# Nanobody variants against creatinine amidohydrolase

The target is creatinine amidohydrolase from Actinomycetes: MPTDLASATSPGLPAGATVLVPVGSIEQHGPHLPLDTDTVIATAVATEAARLLALRDHDVVVAPALAYGSSGEHQDFAGTSSIGTDVLHQVVVELTRSMRTWAARVVLVNAHGGNLTALRGAVRQLTDEGHDVAWVACATEDVDLHAGRTETSLMLHLAPWHVRLDRAEPGNTGTLAELLPAMIAGGVKAVSPNGVLGDPTGASAEEGAVVLASMVGDVVAAVDRSA

The starting nanobody, numbered sequentially along its chain: QVQLVESGGGLVQAGGSLRLSCAASGLTFDDYLNGWFRQAPGKEREFVAAIFFGGTAYYADSVKGRFTISRDNSKNTQYLQMNSLKPEDTAVYYCAAFPPGEFRYKENGNYWGQGTQVTVSS

Backbone model:
């Protein structure tokens, strides 16, 4: 079983560990998904990836998630709690510097698109400083852009008690190209009053399990390809 | 200090071509959503093209098939190739870099160039 960093004692940590850090957000996910959806997904992906890596003799530690991310595009919805891109960049840099004093490698497991600028910039900076660091996306070949079928299916699998299917409604089903100009100017609310970019219709726990397995596989592959 | 510097604008006949360039310093384009916007006299700034992480490009309907956005990460430069230009394309063109988590007007982290004039004569 992989080590959970938060519950480990300092002497109990494996020497030269690889640390998986889930990165999520607190942001609106329509009327039917909880504000911590991205954090739940990132944590589940990192935890299952760590279990599989431990079976392959990796010394892996799963850190507490970075639960707050960069979510300014959702700021016009109640509950969204963004730390912004610049602060997230600095958090990732300093956290990784600290972990790297005892860890061999840090891998950030990200479930939120709004974090990408911070993660790309922070990882580049840390790599230039000589740290073994990477980030991996919990990516899908998307049907929906936000709080649609894929995320609803994942949450039906991971945390069905927090999914309010009775409140689920389609949002704006336009393509990213169609929506991007208005979203750049006015955020998600400018194009979707209910916050959904997509359509949760047809979501199922079974589809969620398949998507989760795919995301986990991508993380395992990324860690196995040590440079 | 972040600086985006456009070049390549000018006067061109309808049907002609121009290539706009935007070089960045103080940020790395590959970390951002990159794009081009334009503003004609008396109109609001409008989206022209964007290039997303992984290289996927998006275009306004009015330019699709005629304009191509690209990025050269080794030069930290993005480009807008504009073919089959029409008088309606006359505008000041701005390059931009956005963090996706900050799609908010003027708040933080959004970067714009100074603009370059493109004039398409009949």

All structures and outcomes here are computed predictions, untested by experiment.

## Variant 1

How does T28→E/D31→Q/F103→E, spanning the binder's CDR1 and CDR3, compare with the starting design?

Predicted binding is greatly reduced, so the start remains the reference, the best design so far. There, T28 touches target R124, D31 forms a salt bridge with it, and F103 rests against target E73, L180, M183 and I184. The variant cannot be placed reliably. A negative charge probably suits that largely hydrophobic patch poorly, though no swap is isolated.

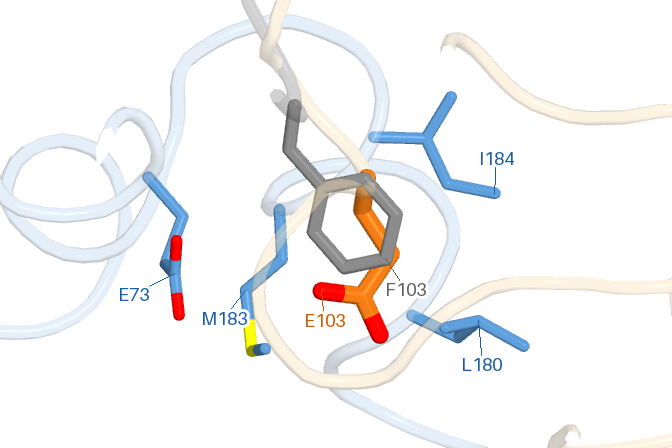
F103→E beside target E73, L180, M183 and I184, with the old side chain gray, the new one orange and target residues blue. Each close-up shows one of several predicted models, with close polar atoms joined by dashes; the discussion ignores those that don't recur across predictions.

## Variant 2

What does P99→S/P100→A/G109→F do in CDR3?

This variant is expected to be a stronger binder and becomes the reference. S99 keeps proline's contacts with target T85 and T117 and adds a hydrogen bond to T85. Where P100 only grazes the target, A100 meets G114 and hydrogen-bonds to T117 through its backbone. F109 reaches target D86, unlike glycine. Any of these could contribute.

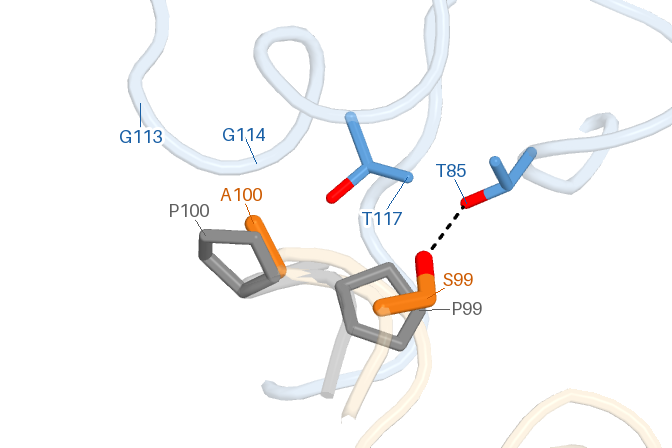
P99→S and P100→A with target T85, G113, G114 and T117.

## Variant 3

What happens with E102→D in CDR3?

Predicted binding is essentially unchanged, and the reference stays. E102 hydrogen-bonds to target S70 and the T85 backbone, whereas the shorter D102 bonds to T85 itself. Binder Y105 loses touch with target G72 and Q75. Either acid seems acceptable beside these polar groups.

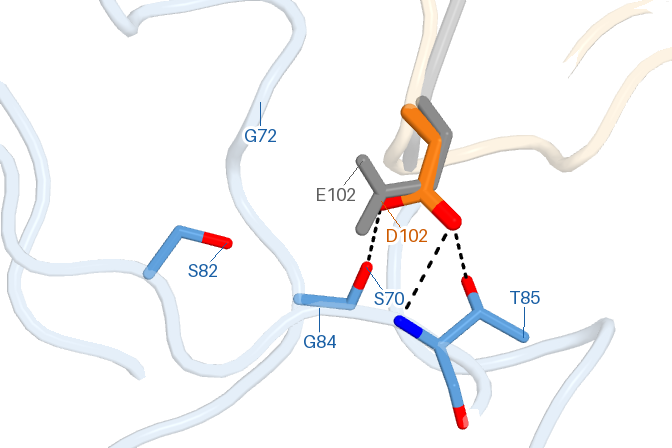
E102→D with target S70, G72, S82 and T85.

## Variant 4

How does R104→G in CDR3 fare?

Predicted binding is improved, making this the new reference. Arginine's salt bridge with target D76 and its contact with G186 give way to a hydrogen bond between the backbones of G104 and target I184. Small, flexible glycine probably lets the loop settle closer, outweighing the lost charge pair.

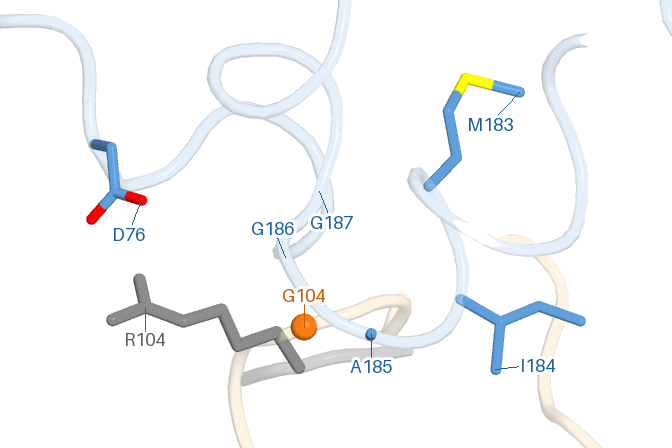
R104→G with target D76, I184 and G186.

## Variant 5

What follows from D31→Q/F98→W/F109→N, in CDR1 and CDR3?

A weaker binder is expected, so the reference holds. Neutral Q31 keeps the backbone bond to target T117 but loses the salt bridge with R124, and binder D30 loses its own with R120. W98 touches target I184 as phenylalanine does, while N109 turns a contact with target D86 into a hydrogen bond. The lost charge pairs are a plausible cause.

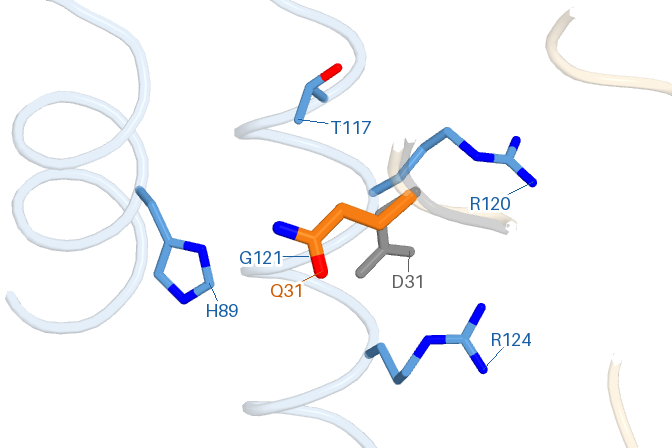
D31→Q with target T117, R120, G121 and R124.

## Variant 6

Where does G54→S/G101→S/N110→G, in CDR2 and CDR3, lead?

The result is expected to be a stronger binder and takes over as the reference. S101 retains glycine's backbone bonds to target G72 and E73, fits against S70 and G114, and hydrogen-bonds to S70 and T85, while binder E102 lets go of T85. Positions 54 and 110 make no lasting contact before or after. That points to S101's hydroxyl, without isolating it.

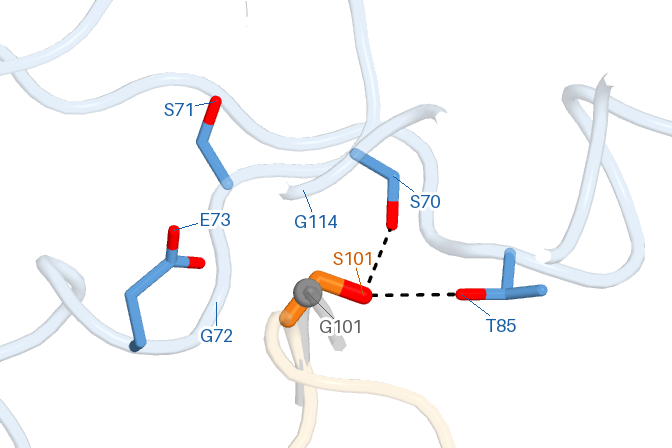
G101→S with target S70, G72, E73, T85 and G114.

## Variant 7

What is the effect of F103→Y in CDR3?

Predicted binding stays about level, and the swap is not kept. Both rings lie against target L180, M183 and I184, and tyrosine also reaches E73. The shared aromatic ring appears to matter more than the hydroxyl.

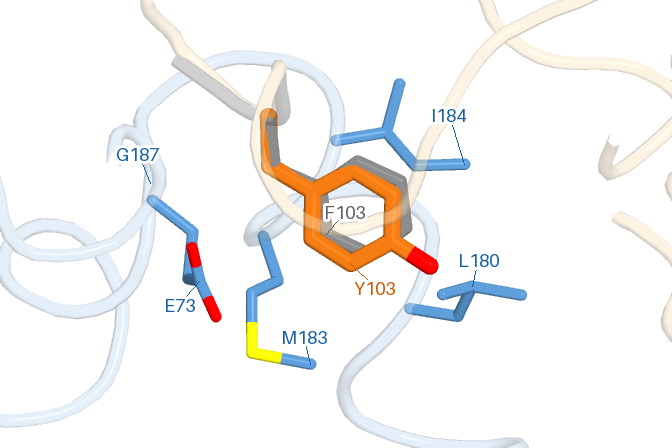
F103→Y with target E73, L180, M183 and I184.

## Variant 8

How does D30→E/F53→W/A100→Y, touching each CDR, compare?

Predicted binding is reduced, leaving the reference in place. E30 still pairs with target R124 but loses aspartate's salt bridge and backbone bond to R120. W53 keeps phenylalanine's contacts with target L116 and R120, and Y100 leans on target E73, which alanine only brushes. Losing the hold on R120 may outweigh that gain.

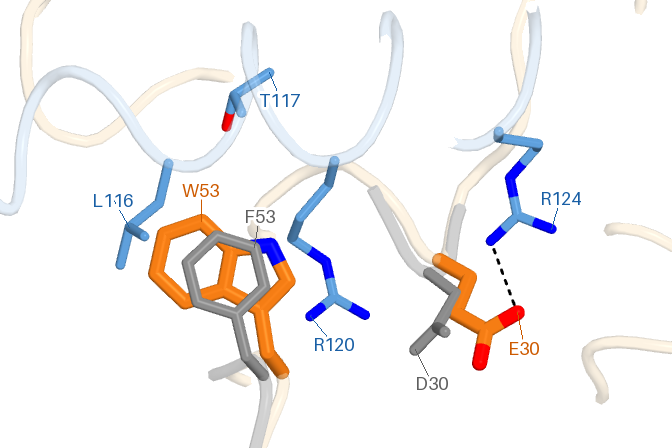
D30→E and F53→W with target L116, T117, R120 and R124.

## Variant 9

What does S101→F do in CDR3?

A much weaker binder is expected, and serine stays. F101 keeps the backbone bond to target E73 and lies against it, but the hydrogen bonds to S70, T85 and G72 vanish. The ring is probably too bulky for this polar niche, and it has no hydroxyl to offer.

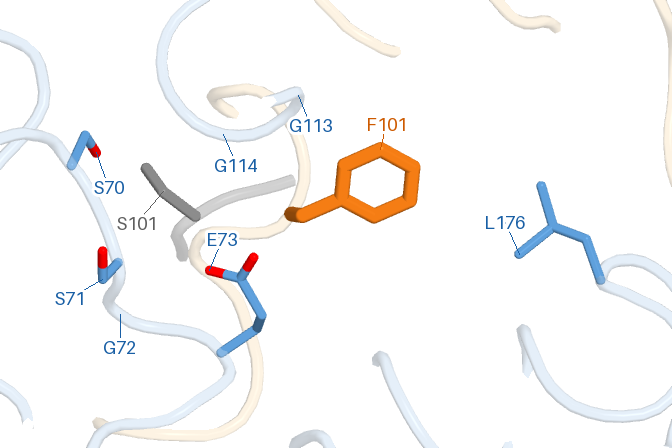
S101→F with target S70, G72, E73 and G114.

## Variant 10

What comes of F53→Y/S99→N/G104→P, in CDR2 and CDR3?

Predicted binding is sharply reduced, so none is kept. Y53 adds hydrogen bonds to target T117, and N99 preserves the bond to T85. P104 touches target G72, E73, G186 and G187 but loses the backbone bond to I184, while binder F103 slips off L180. Proline lacks a backbone NH and stiffens the loop, making it a likely but unproven cause.

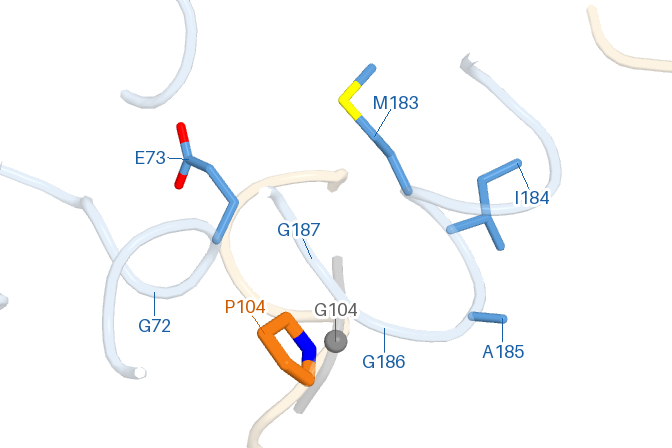
G104→P with target G72, E73, I184, G186 and G187.

## Variant 11

How does Y58→D/S101→A/Y111→D, in CDR2 and CDR3, turn out?

It is expected to be a far weaker binder than the reference, which stands. Y58 covers target L176, A177 and L180, whereas D58 reaches only A177. A101 keeps serine's backbone bonds but lacks the hydroxyl that engages target S70 and T85. Position 111 loses a faint contact with target D86. Hydrophobic and polar losses probably add up.

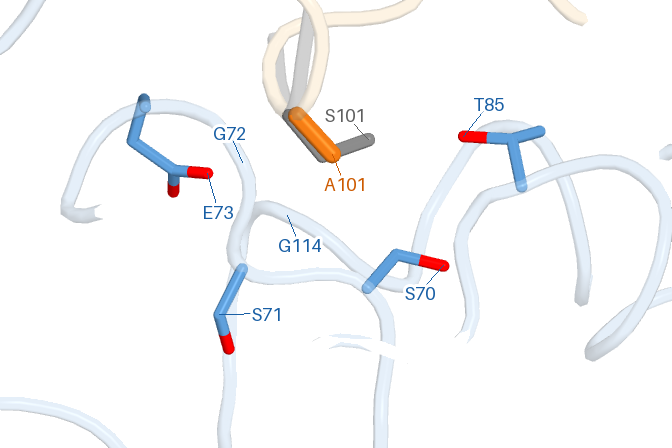
S101→A with target S70, G72, E73, T85 and G114.

## Variant 12

What about S101→K in CDR3?

Predicted binding is heavily reduced, and the reference is retained. Serine nestles among target S70, G72, E73, T85 and G114, but with lysine no dependable arrangement emerges. Despite the acidic E73 nearby, a long, charged side chain seems not to fit.

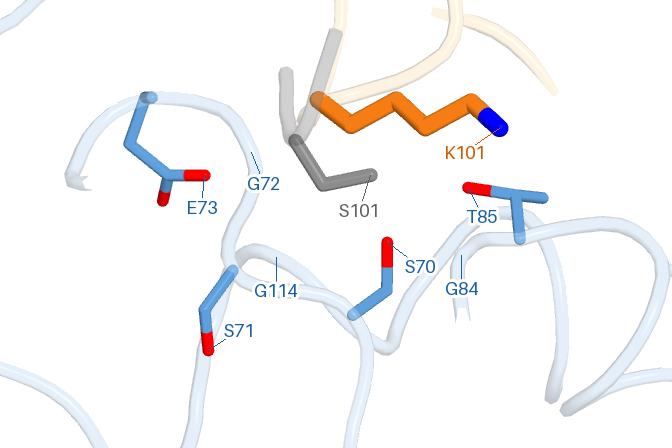
S101→K with target S70, G72, E73, T85 and G114.

## Variant 13

What happens when S99→P restores the original CDR3 residue?

The variant is expected to be a weaker binder, so S99 stays. Proline still touches target T85 and T117 but cannot hydrogen-bond to T85, and binder S101 loses its backbone bond to target G72. This lone swap shows that the predictions prefer serine, perhaps for both its hydroxyl and its freer backbone.

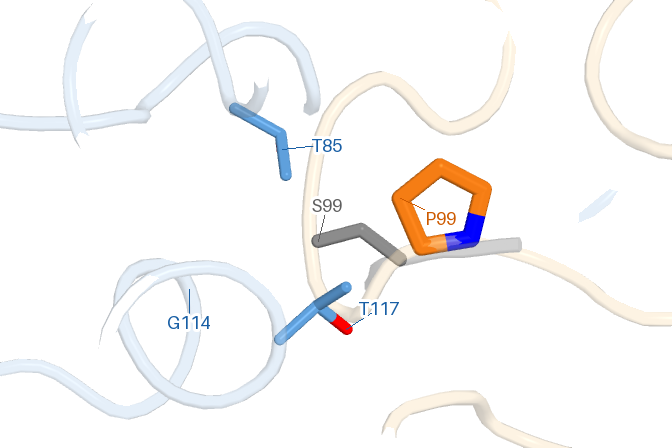
S99→P with target T85, G114 and T117.

## Variant 14

How does Y58→L/F98→W/Y105→N, in CDR2 and CDR3, perform?

Predicted binding is reduced, and the reference carries on. L58 keeps target A177 and L180 but misses L176. N105 gives up tyrosine's contacts with target G72 and Q75, while W98 firms up a marginal contact with I184. The smaller replacements for the tyrosines may leave too much surface uncovered.

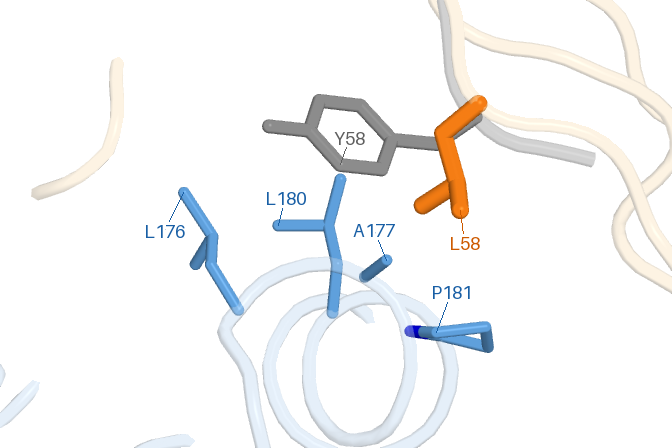
Y58→L with target L176, A177, L180 and P181.

## Variant 15

What does Y58→S/S99→T/Y105→F change, in CDR2 and CDR3?

A weaker binder is expected, and the swaps are dropped. S58 hydrogen-bonds to the backbone of target A177 but loses L176. T99 makes no hydrogen bond to target T85 despite its hydroxyl, while F105 preserves the contacts with G72 and Q75. The losses at 58 and 99 look the likelier causes.

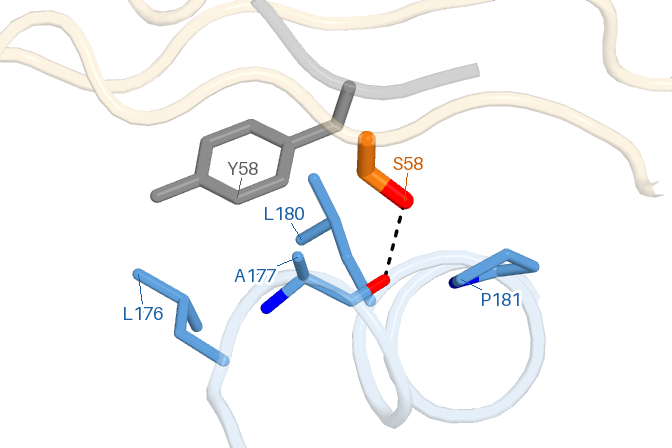
Y58→S with target L176, A177, L180 and P181.

## Variant 16

What is the result of D30→S/G104→S/Y105→S, in CDR1 and CDR3?

Predicted binding is reduced, so the reference stays. S30 keeps the backbone bond to target R120 but forms no salt bridge with R120 or R124. S104 loses the backbone bond to target I184, and S105 trades contacts with G72 and Q75 for a hydrogen bond to D76. That new bond apparently cannot offset the losses.

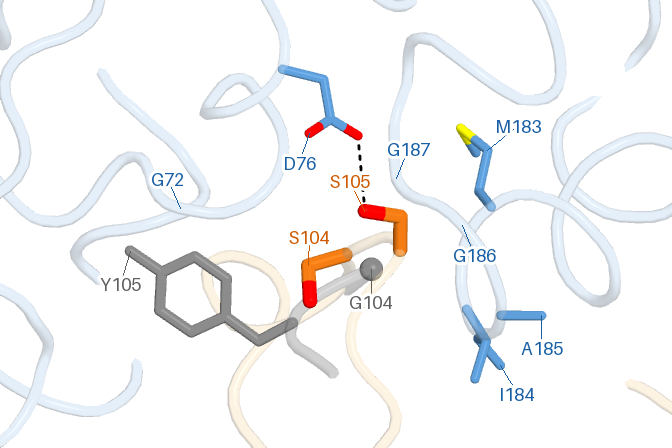
G104→S and Y105→S with target G72, D76, I184 and G186.

## Variant 17

How does G104→Y in CDR3 compare?

This is expected to be a weaker binder, and glycine stays. Y104 rests against target G186 and G187 but loses the backbone bond to I184, and binder S101 loses its own to G72. Arginine, proline and serine at 104 also lack the I184 bond, suggesting that it depends on glycine's size or flexibility.

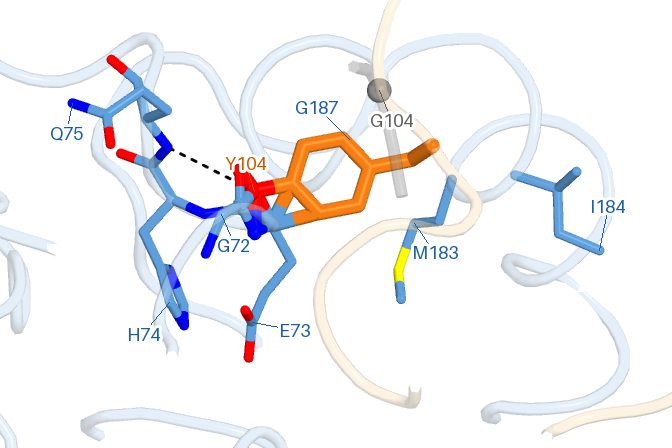
G104→Y with target G72, E73, I184 and G187.

## What the target wants

The best design is variant 6, carrying G54→S/P99→S/P100→A/G101→S/R104→G/G109→F/N110→G, and its predicted binding is greatly improved over the start: QVQLVESGGGLVQAGGSLRLSCAASGLTFDDYLNGWFRQAPGKEREFVAAIFFSGTAYYADSVKGRFTISRDNSKNTQYLQMNSLKPEDTAVYYCAAFSASEFGYKENFGYWGQGTQVTVSS

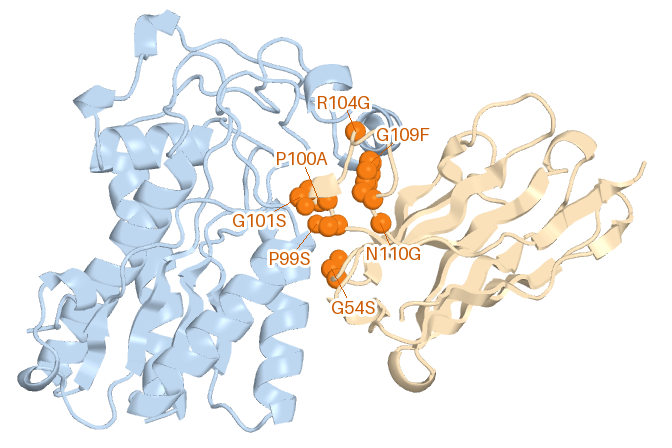
The final complex, with the target pale blue, the binder pale orange and side chains that differ from the start as orange spheres.

The predictions favor a close-fitting CDR3, with serine at 99 for target T85, serine at 101 for S70 and T85, and glycine at 104 for the I184 backbone. Binder position 103 suits phenylalanine or tyrosine against target L180, M183 and I184, and 102 accepts either acid. Framework F37 and F47 and CDR2 F52 also line the target's hydrophobic surface, though they are never varied.

On the less certain evidence of combined swaps, the predictions also favor aspartates at binder positions 30 and 31 facing target R120 and R124, tyrosine at 58 over L176, A177 and L180, and an aromatic ring at 105 against G72 and Q75. They disfavor bulky or charged side chains at 101, proline at 99, replacing G104, and probably acids facing the hydrophobic surface.